Scientist: The target is a response regulator from an unclassified Sphingomonas, with this sequence: MNAIFPEGALNGCRTLIVEDEYFIAVLLERSLQDQGANIVASLGRLSDALEFARSDGFSADAALVDVNLDGEMSFALIDQLISRSVPVILLSGYDKHLLPTRFAALPQLQKPASMPQVIAAVRDAASVSSNRSE

The starting nanobody is: QVQLQESGGGLVQAGGSLRLSCAASGTTVSKLVNGWYRQAPGKEREFVAAILINGFTLYADSVKGRFTISRDNAKNTVYLQMNSLKPEDTAVYYCAVNEGPSTMPGAFEYWGQGTQVTVSS

The two are predicted to dock like this:
Amino acid sequence: MNAIFPEGALNGCRTLIVEDEYFIAVLLERSLQDQGANIVASLGRLSDALEFARSDGFSADAALVDVNLDGEMSFALIDQLISRSVPVILLSGYDKHLLPTRFAALPQLQKPASMPQVIAAVRDAASVSSNRSE
Amino acid sequence: QVQLQESGGGLVQAGGSLRLSCAASGTTVSKLVNGWYRQAPGKEREFVAAILINGFTLYADSVKGRFTISRDNAKNTVYLQMNSLKPEDTAVYYCAVNEGPSTMPGAFEYWGQGTQVTVSS
């Protein structure tokens, strides 16, 4: 029996998804939307994600970013998101040792991550974005 | 039932312009990710342009600055304005829609039948 999350745990959270595998992306979208998140975009190609994140109209409360997008490392995108003050949660596989040290403090979820873990990580990241003081 | 009807293809000389239309029924284009793809003879189908649910537009590098995707919500129609056409733009052009937010090719659930664009040198 799966754990039941309260409806609206991510209510109104504007979330960017960057994931190149179709079925994973759909699962993330659906799971986050079921919790009330507003998916601002779900992009599979690094070049598209960079262009979107550089646009003047871009805004998000959290970004869920695959470290390895079909063989392309998403480091430039992660840098861009940080420069826009968007909290980033990394999805990583067995290639996590390739992650530059400047990203070591970012939340990471090792694939395959459970949807409760993803929801919790996005919720925590959005809390930092809106109101948390450090 | 979602249906997509492309129109506006044809034969045009290099440097010319065409506007492709994709009229949708059974769905509302403003709530979808809308895309254009093309397939040249002997090549794989390739991305051309997309317009996201929030209206943000994406383009393949090969068409950027020459092609414009747009949406007319009142007519429930998506357009591809193609300017400064080149012989390498010759292909069958397909419109596609996705009910979810993804722009990945596998996420597009509904496709049109395609319209031929031929650019003569």

Every structure and binding effect we discuss is inferred by computation rather than measured.

Numbering sequentially along each chain, does the binder mutant M104F gain or lose affinity compared with the start?

Colleague: It gains predicted affinity and becomes the running best. In CDR3, methionine lies against target D20, E21, Y22 and G44, while phenylalanine meets D20, Y22 and A25. A rigid aromatic ring probably suits the surface beside Y22 better than a flexible chain. Elsewhere, binder D61 gains a salt bridge to target R45, while binder F47 loses R45 and binder A107 loosens from Y22.

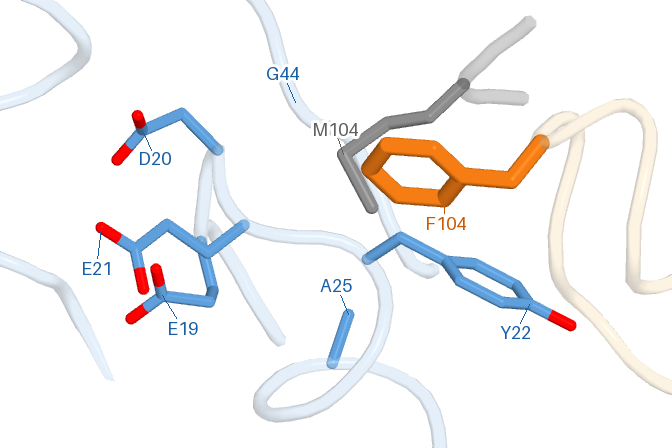
M104F near target D20, Y22 and A25, with the old side chain gray, the new one orange and target residues blue. The close-ups each come from a single predicted structure, whose polar contacts are dashed; only those that persist from model to model count as bonds in the text.

Scientist: Does P101K with T103L weaken or strengthen the binder's grip?

Colleague: It greatly weakens the predicted grip. In CDR3, P101 rests against target E29, I39 and S42, and T103 grazes S42. The mutant cannot be placed reliably, so there are no new contacts to interpret, and either mutation could be responsible.

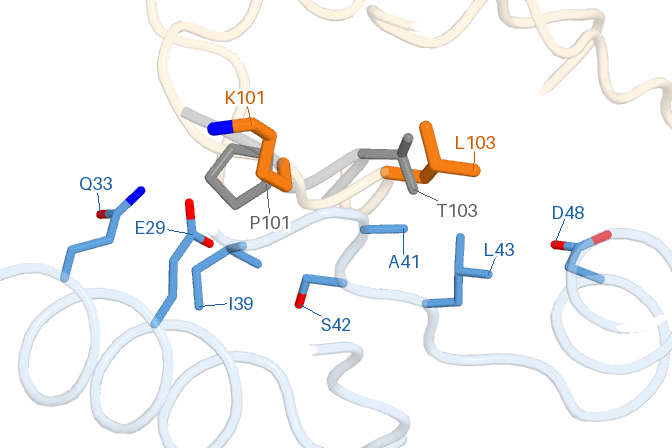
P101K and T103L, with target E29, I39 and S42.

Scientist: How does L58D with S102F stack up against the running best?

Colleague: Far behind it in predicted binding. L58 in CDR2 contacts target D48, and S102 in CDR3 skims target E29 and S42. No dependable arrangement emerges for the mutant. Aspartate might repel D48, or phenylalanine might be too bulky, but the pair doesn't separate these possibilities.

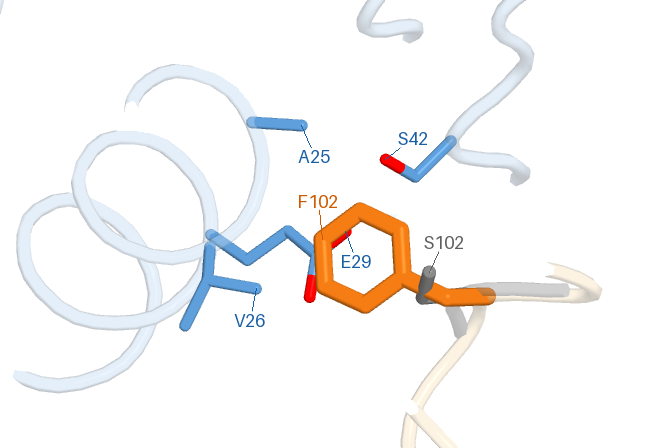
S102F laid onto the earlier design's pose, with target A25, V26, E29 and S42.

Scientist: What's the binding verdict on Y59P?

Colleague: Unfavorable: weaker binding is predicted. This CDR2 tyrosine only brushes target R45 and D48, and proline keeps a faint touch on R45. So small a contact change explains little. Proline may instead strain the backbone next to binder L58.

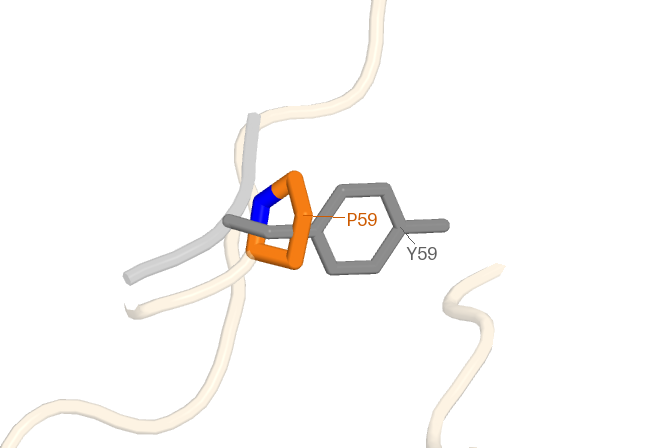
Y59P, with no target residue close enough to be drawn.

Scientist: Would G106E with A107L count as affinity maturation?

Colleague: Yes, predicted affinity rises sharply, and both CDR3 mutations join M104F in the running best. Glycine's backbone hydrogen bond to target Y22 gives way to glutamate lying against that residue. Alanine only grazes Y22, whereas leucine reaches both Y22 and V26. Covering this hydrophobic patch on a target helix plausibly helps, though this mutant alone cannot divide the credit.

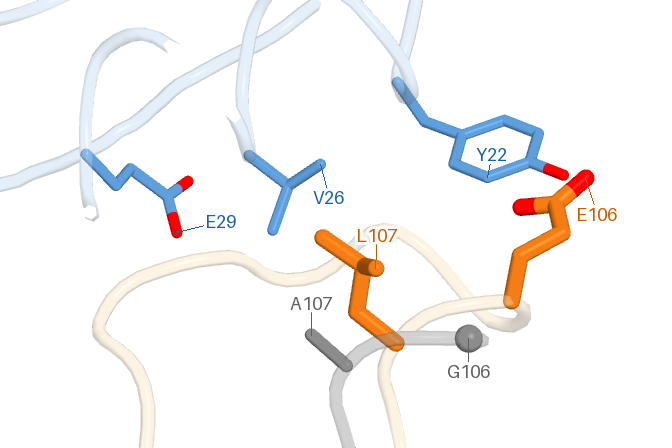
G106E and A107L, with target Y22, V26 and E29.

Scientist: Gain, loss or no change from F56W with E106Y?

Colleague: A large predicted loss. F56 in CDR2 sits against target E51, F52 and S55, and binder E106 against target Y22. The mutant has no trustworthy placement. Either larger ring could crowd its site, but that is conjecture.

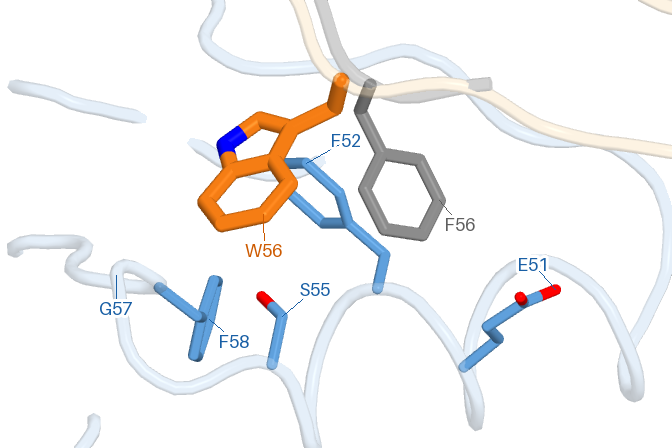
F56W, with target E51, F52 and S55.

Scientist: Does L107R gain or lose affinity compared with the running best?

Colleague: It loses a great deal of predicted affinity. Arginine still reaches target Y22 and V26 and even forms a salt bridge with E29, but it also comes near the positive charge of target R30. That repulsion, along with the cost of putting a charge on a hydrophobic patch, probably outweighs the bridge.

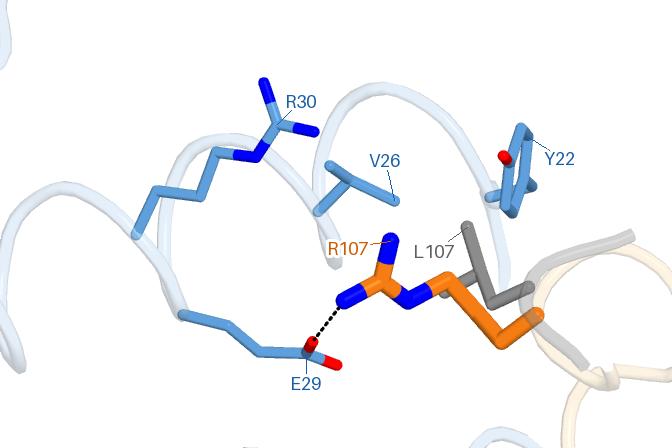
L107R, with target Y22, V26, E29 and R30.

Scientist: Does F56M with Y59N weaken or strengthen the grip?

Colleague: It weakens the modelled grip considerably. Methionine meets the same target residues as phenylalanine, E51, F52 and S55, and binder position 59 has no lasting contact before or after. Binder L58 even adds a contact with E51, so the contacts don't explain the loss. A flat ring may fit against target F52 better, but the asparagine could also contribute.

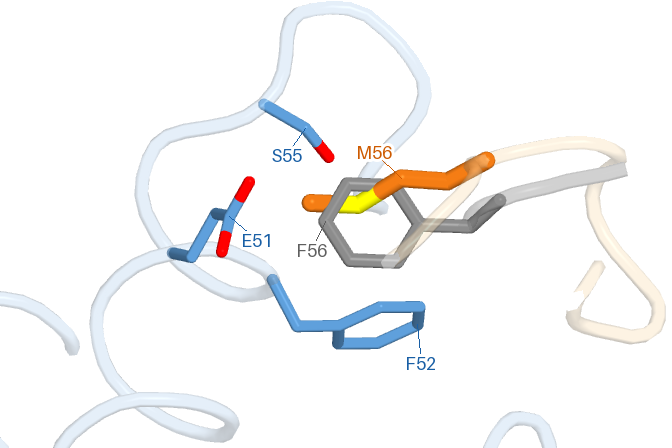
F56M, with target E51, F52 and S55.

Scientist: How does Y59A compare with the running best?

Colleague: Roughly level in predicted binding, so tyrosine stays. It has no steady hold on the target, and alanine only skims target R45 and D48. The ring appears dispensable, which suggests that proline's effect here comes from the backbone.

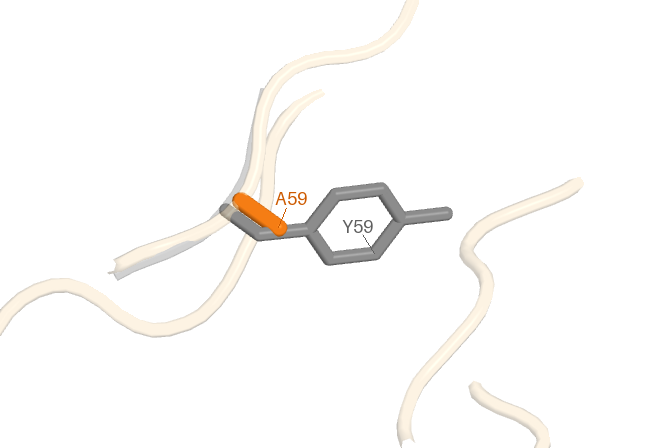
Y59A, with no target residue near enough to show.

Scientist: What's the verdict on F104Y with L107I?

Colleague: Unfavorable: much weaker computed binding. Tyrosine keeps target Y22, A25 and G44 and hydrogen-bonds to the backbone of E19, but loses D20. Isoleucine retains target V26 and lets go of Y22. Burying a hydroxyl may cost more than its bond returns, or isoleucine's earlier branching may spoil the fit. Neither effect is isolated.

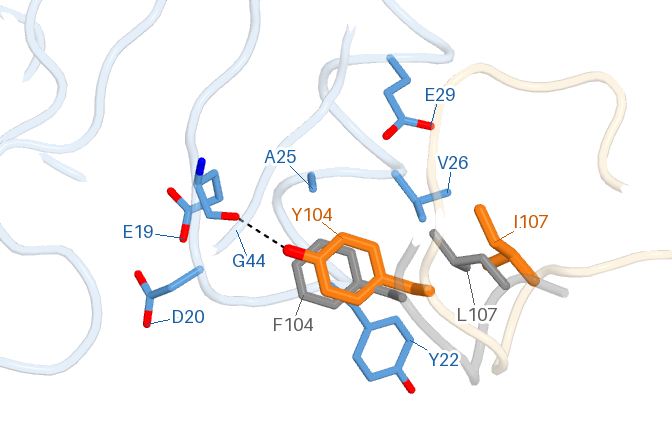
F104Y and L107I, with target E19, D20, Y22 and V26.

Scientist: Would P101M be an affinity-maturing change?

Colleague: No, predicted affinity stays flat, and proline remains. Proline contacts target E29, I39 and S42. Methionine lies against E29, I39 and A41, with backbone hydrogen bonds to E29 and S42, and binder S102 settles against S42. These additions may merely offset the loss of proline's rigidity.

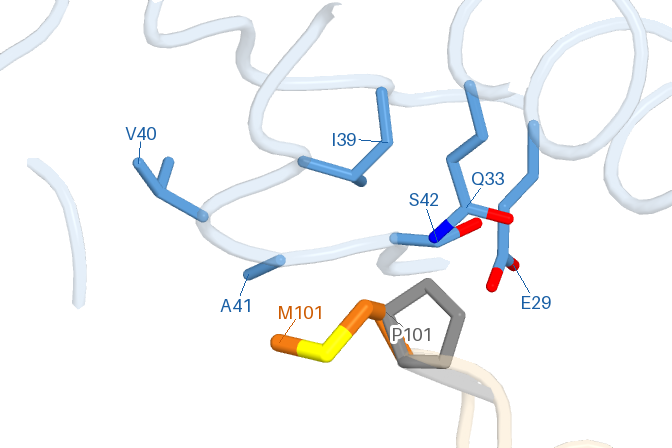
P101M, with target E29, I39, A41 and S42.

Scientist: Gain, loss or no change from L107G?

Colleague: A predicted loss. Leucine covers target Y22 and V26, while glycine scarcely reaches Y22, and a new contact between binder F104 and target E21 doesn't compensate. This supports a contribution from the leucine itself. The drop is milder than with arginine, so leaving the patch bare seems to cost less than placing a positive charge there.

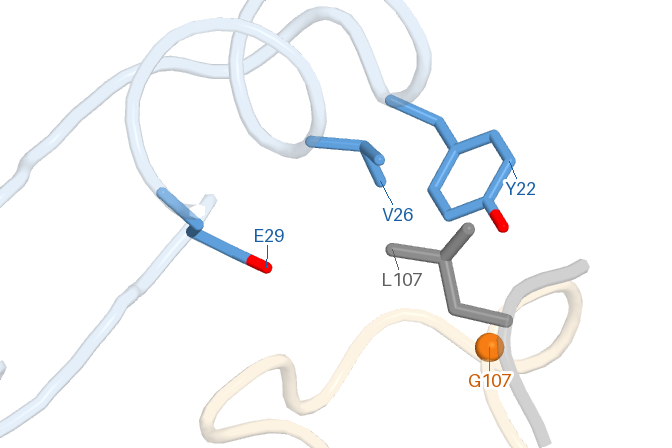
L107G, with target Y22, V26 and E29.

Scientist: Does the Y59F mutant gain or lose affinity?

Colleague: Neither; predicted affinity is conserved, and the running best stands. Where tyrosine has no stable contact, phenylalanine lightly touches target R45 and D48, and binder F104 picks up target E21. The hydroxyl seems to matter as little as the ring.

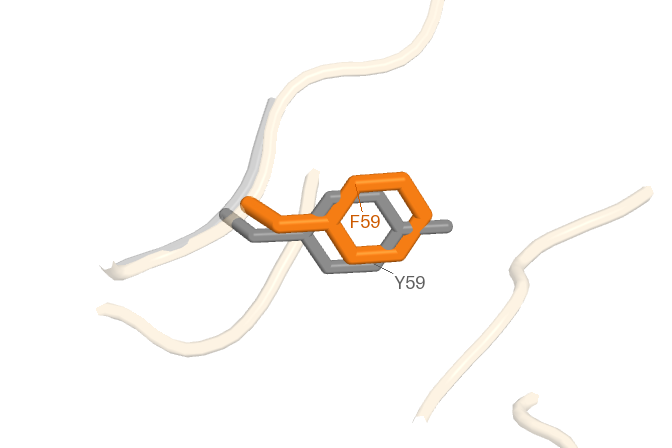
Y59F, with no target residue within drawing range.

Scientist: Does L32K weaken or strengthen the grip?

Colleague: It strengthens the predicted grip and is carried into the running best. Neither leucine nor lysine at this CDR1 position holds a steady target contact, so there is no direct explanation. Binder L52 does gain a contact with target L43, which may reflect a small shift in the loops.

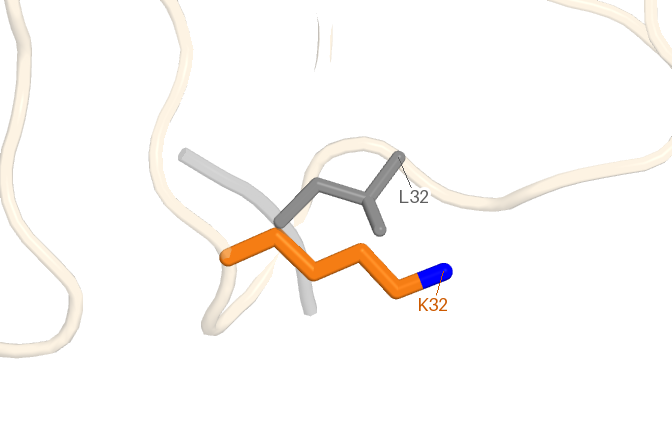
L32K, with no target residue close enough to appear.

Scientist: How does P101L with E106D stack up against that design?

Colleague: Far behind in predicted binding. Binder P101 fits against target E29, I39 and S42, with a hydrogen bond between its backbone and that of S42, while binder E106 leans on target Y22. The mutant's position on the target is uncertain. Leucine could disturb the backbone pairing, or the shorter aspartate could fall short of Y22.

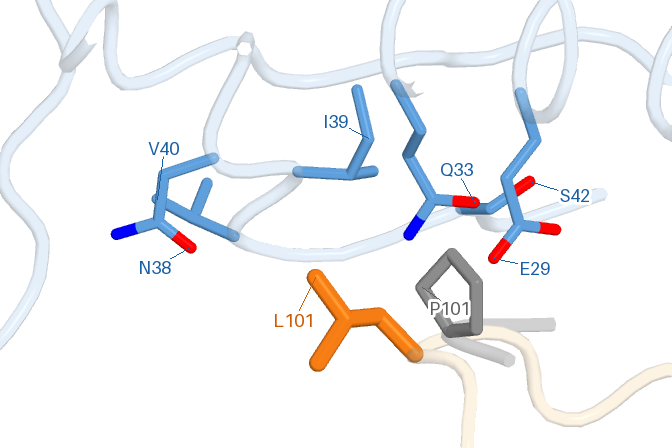
P101L, with target E29, I39 and S42.

Scientist: What's the binding verdict on L58K?

Colleague: Unfavorable: binding is expected to be far weaker. Leucine sits against target D48, so lysine might seem to offer a salt bridge, yet no reliable complex emerges. I infer that leucine's shape or hydrophobicity matters more than charge pairing. That also fits the earlier L58D result, though that mutant carries a second mutation.

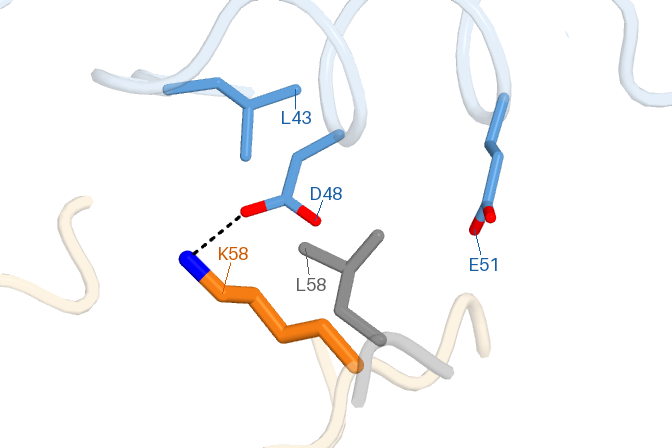
L58K, with target L43, D48 and E51.

Scientist: Would P101N with F104R mature affinity?

Colleague: No, it severely erodes predicted affinity. Asparagine keeps the backbone bond to target S42 and adds a hydrogen bond to the backbone of V40, but gives up proline's close fit against E29 and I39. Arginine bonds to the backbone of target E19 and L43, but retains only Y22 from the ring's contacts with D20, E21, Y22, A25 and G44. Binder L52 also loses L43. The polar bonds apparently don't repay the lost packing, though each mutation's share is unknown.

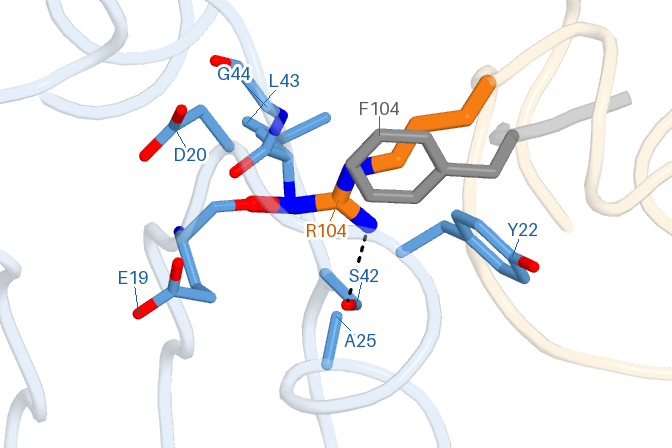
F104R, with target E19, Y22 and L43.

Scientist: Gain, loss or no change from P101E?

Colleague: A large predicted loss. In place of proline's fit against target E29, I39 and S42, there is no credible bound arrangement. Since methionine is tolerated, losing proline is unlikely to be the whole cause. Repulsion from E29, or a charge beside hydrophobic I39, is more plausible.

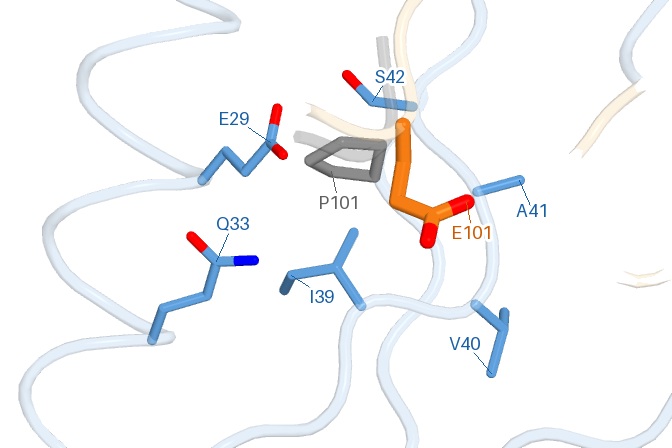
P101E, with target E29, I39 and S42.

Scientist: Which design is best overall?

Colleague: The one carrying L32K, M104F, G106E and A107L. It is predicted to bind far better than the start, with a confidently modelled interface. Its sequence is: QVQLQESGGGLVQAGGSLRLSCAASGTTVSKKVNGWYRQAPGKEREFVAAILINGFTLYADSVKGRFTISRDNAKNTVYLQMNSLKPEDTAVYYCAVNEGPSTFPELFEYWGQGTQVTVSS

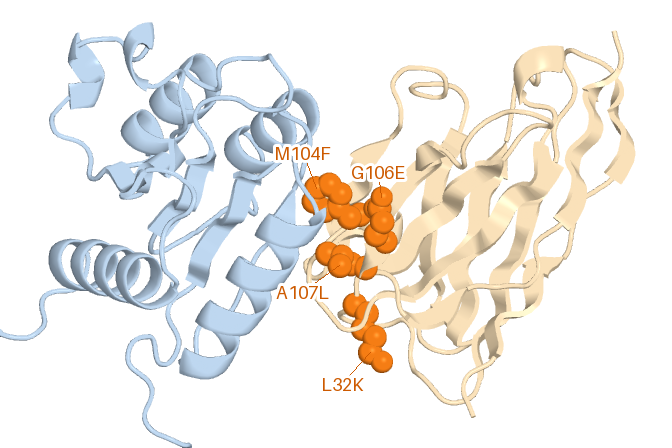
The whole final complex, with the target pale blue, the binder pale orange and the side chains that differ from the start as orange spheres.

Scientist: What does this target want from a binder?

Colleague: The predictions favor hydrophobic CDR3 side chains around target Y22: phenylalanine at binder 104, reaching A25 and G44, and leucine at 107, spanning Y22 and V26. Binder E106 also lies against Y22, though its own contribution is untested. At binder 101, they favor proline or methionine beside target E29 and I39, with the backbone bonded to S42.

In CDR2, the favored design keeps L52 against target L43 and F52, F56 against E51, F52 and S55, and L58 against D48, while framework K64 forms a salt bridge with target E51. Lysine is preferred to leucine at binder 32, apparently indirectly, and binder 59 accepts tyrosine, phenylalanine or alanine.

In the binder, the predictions argue against proline at 59, lysine at 58, glutamate at 101, and arginine or glycine at 107. Although this target surface is rich in acidic residues, they favor keeping close nonpolar packing over trading it for extra salt bridges or hydrogen bonds.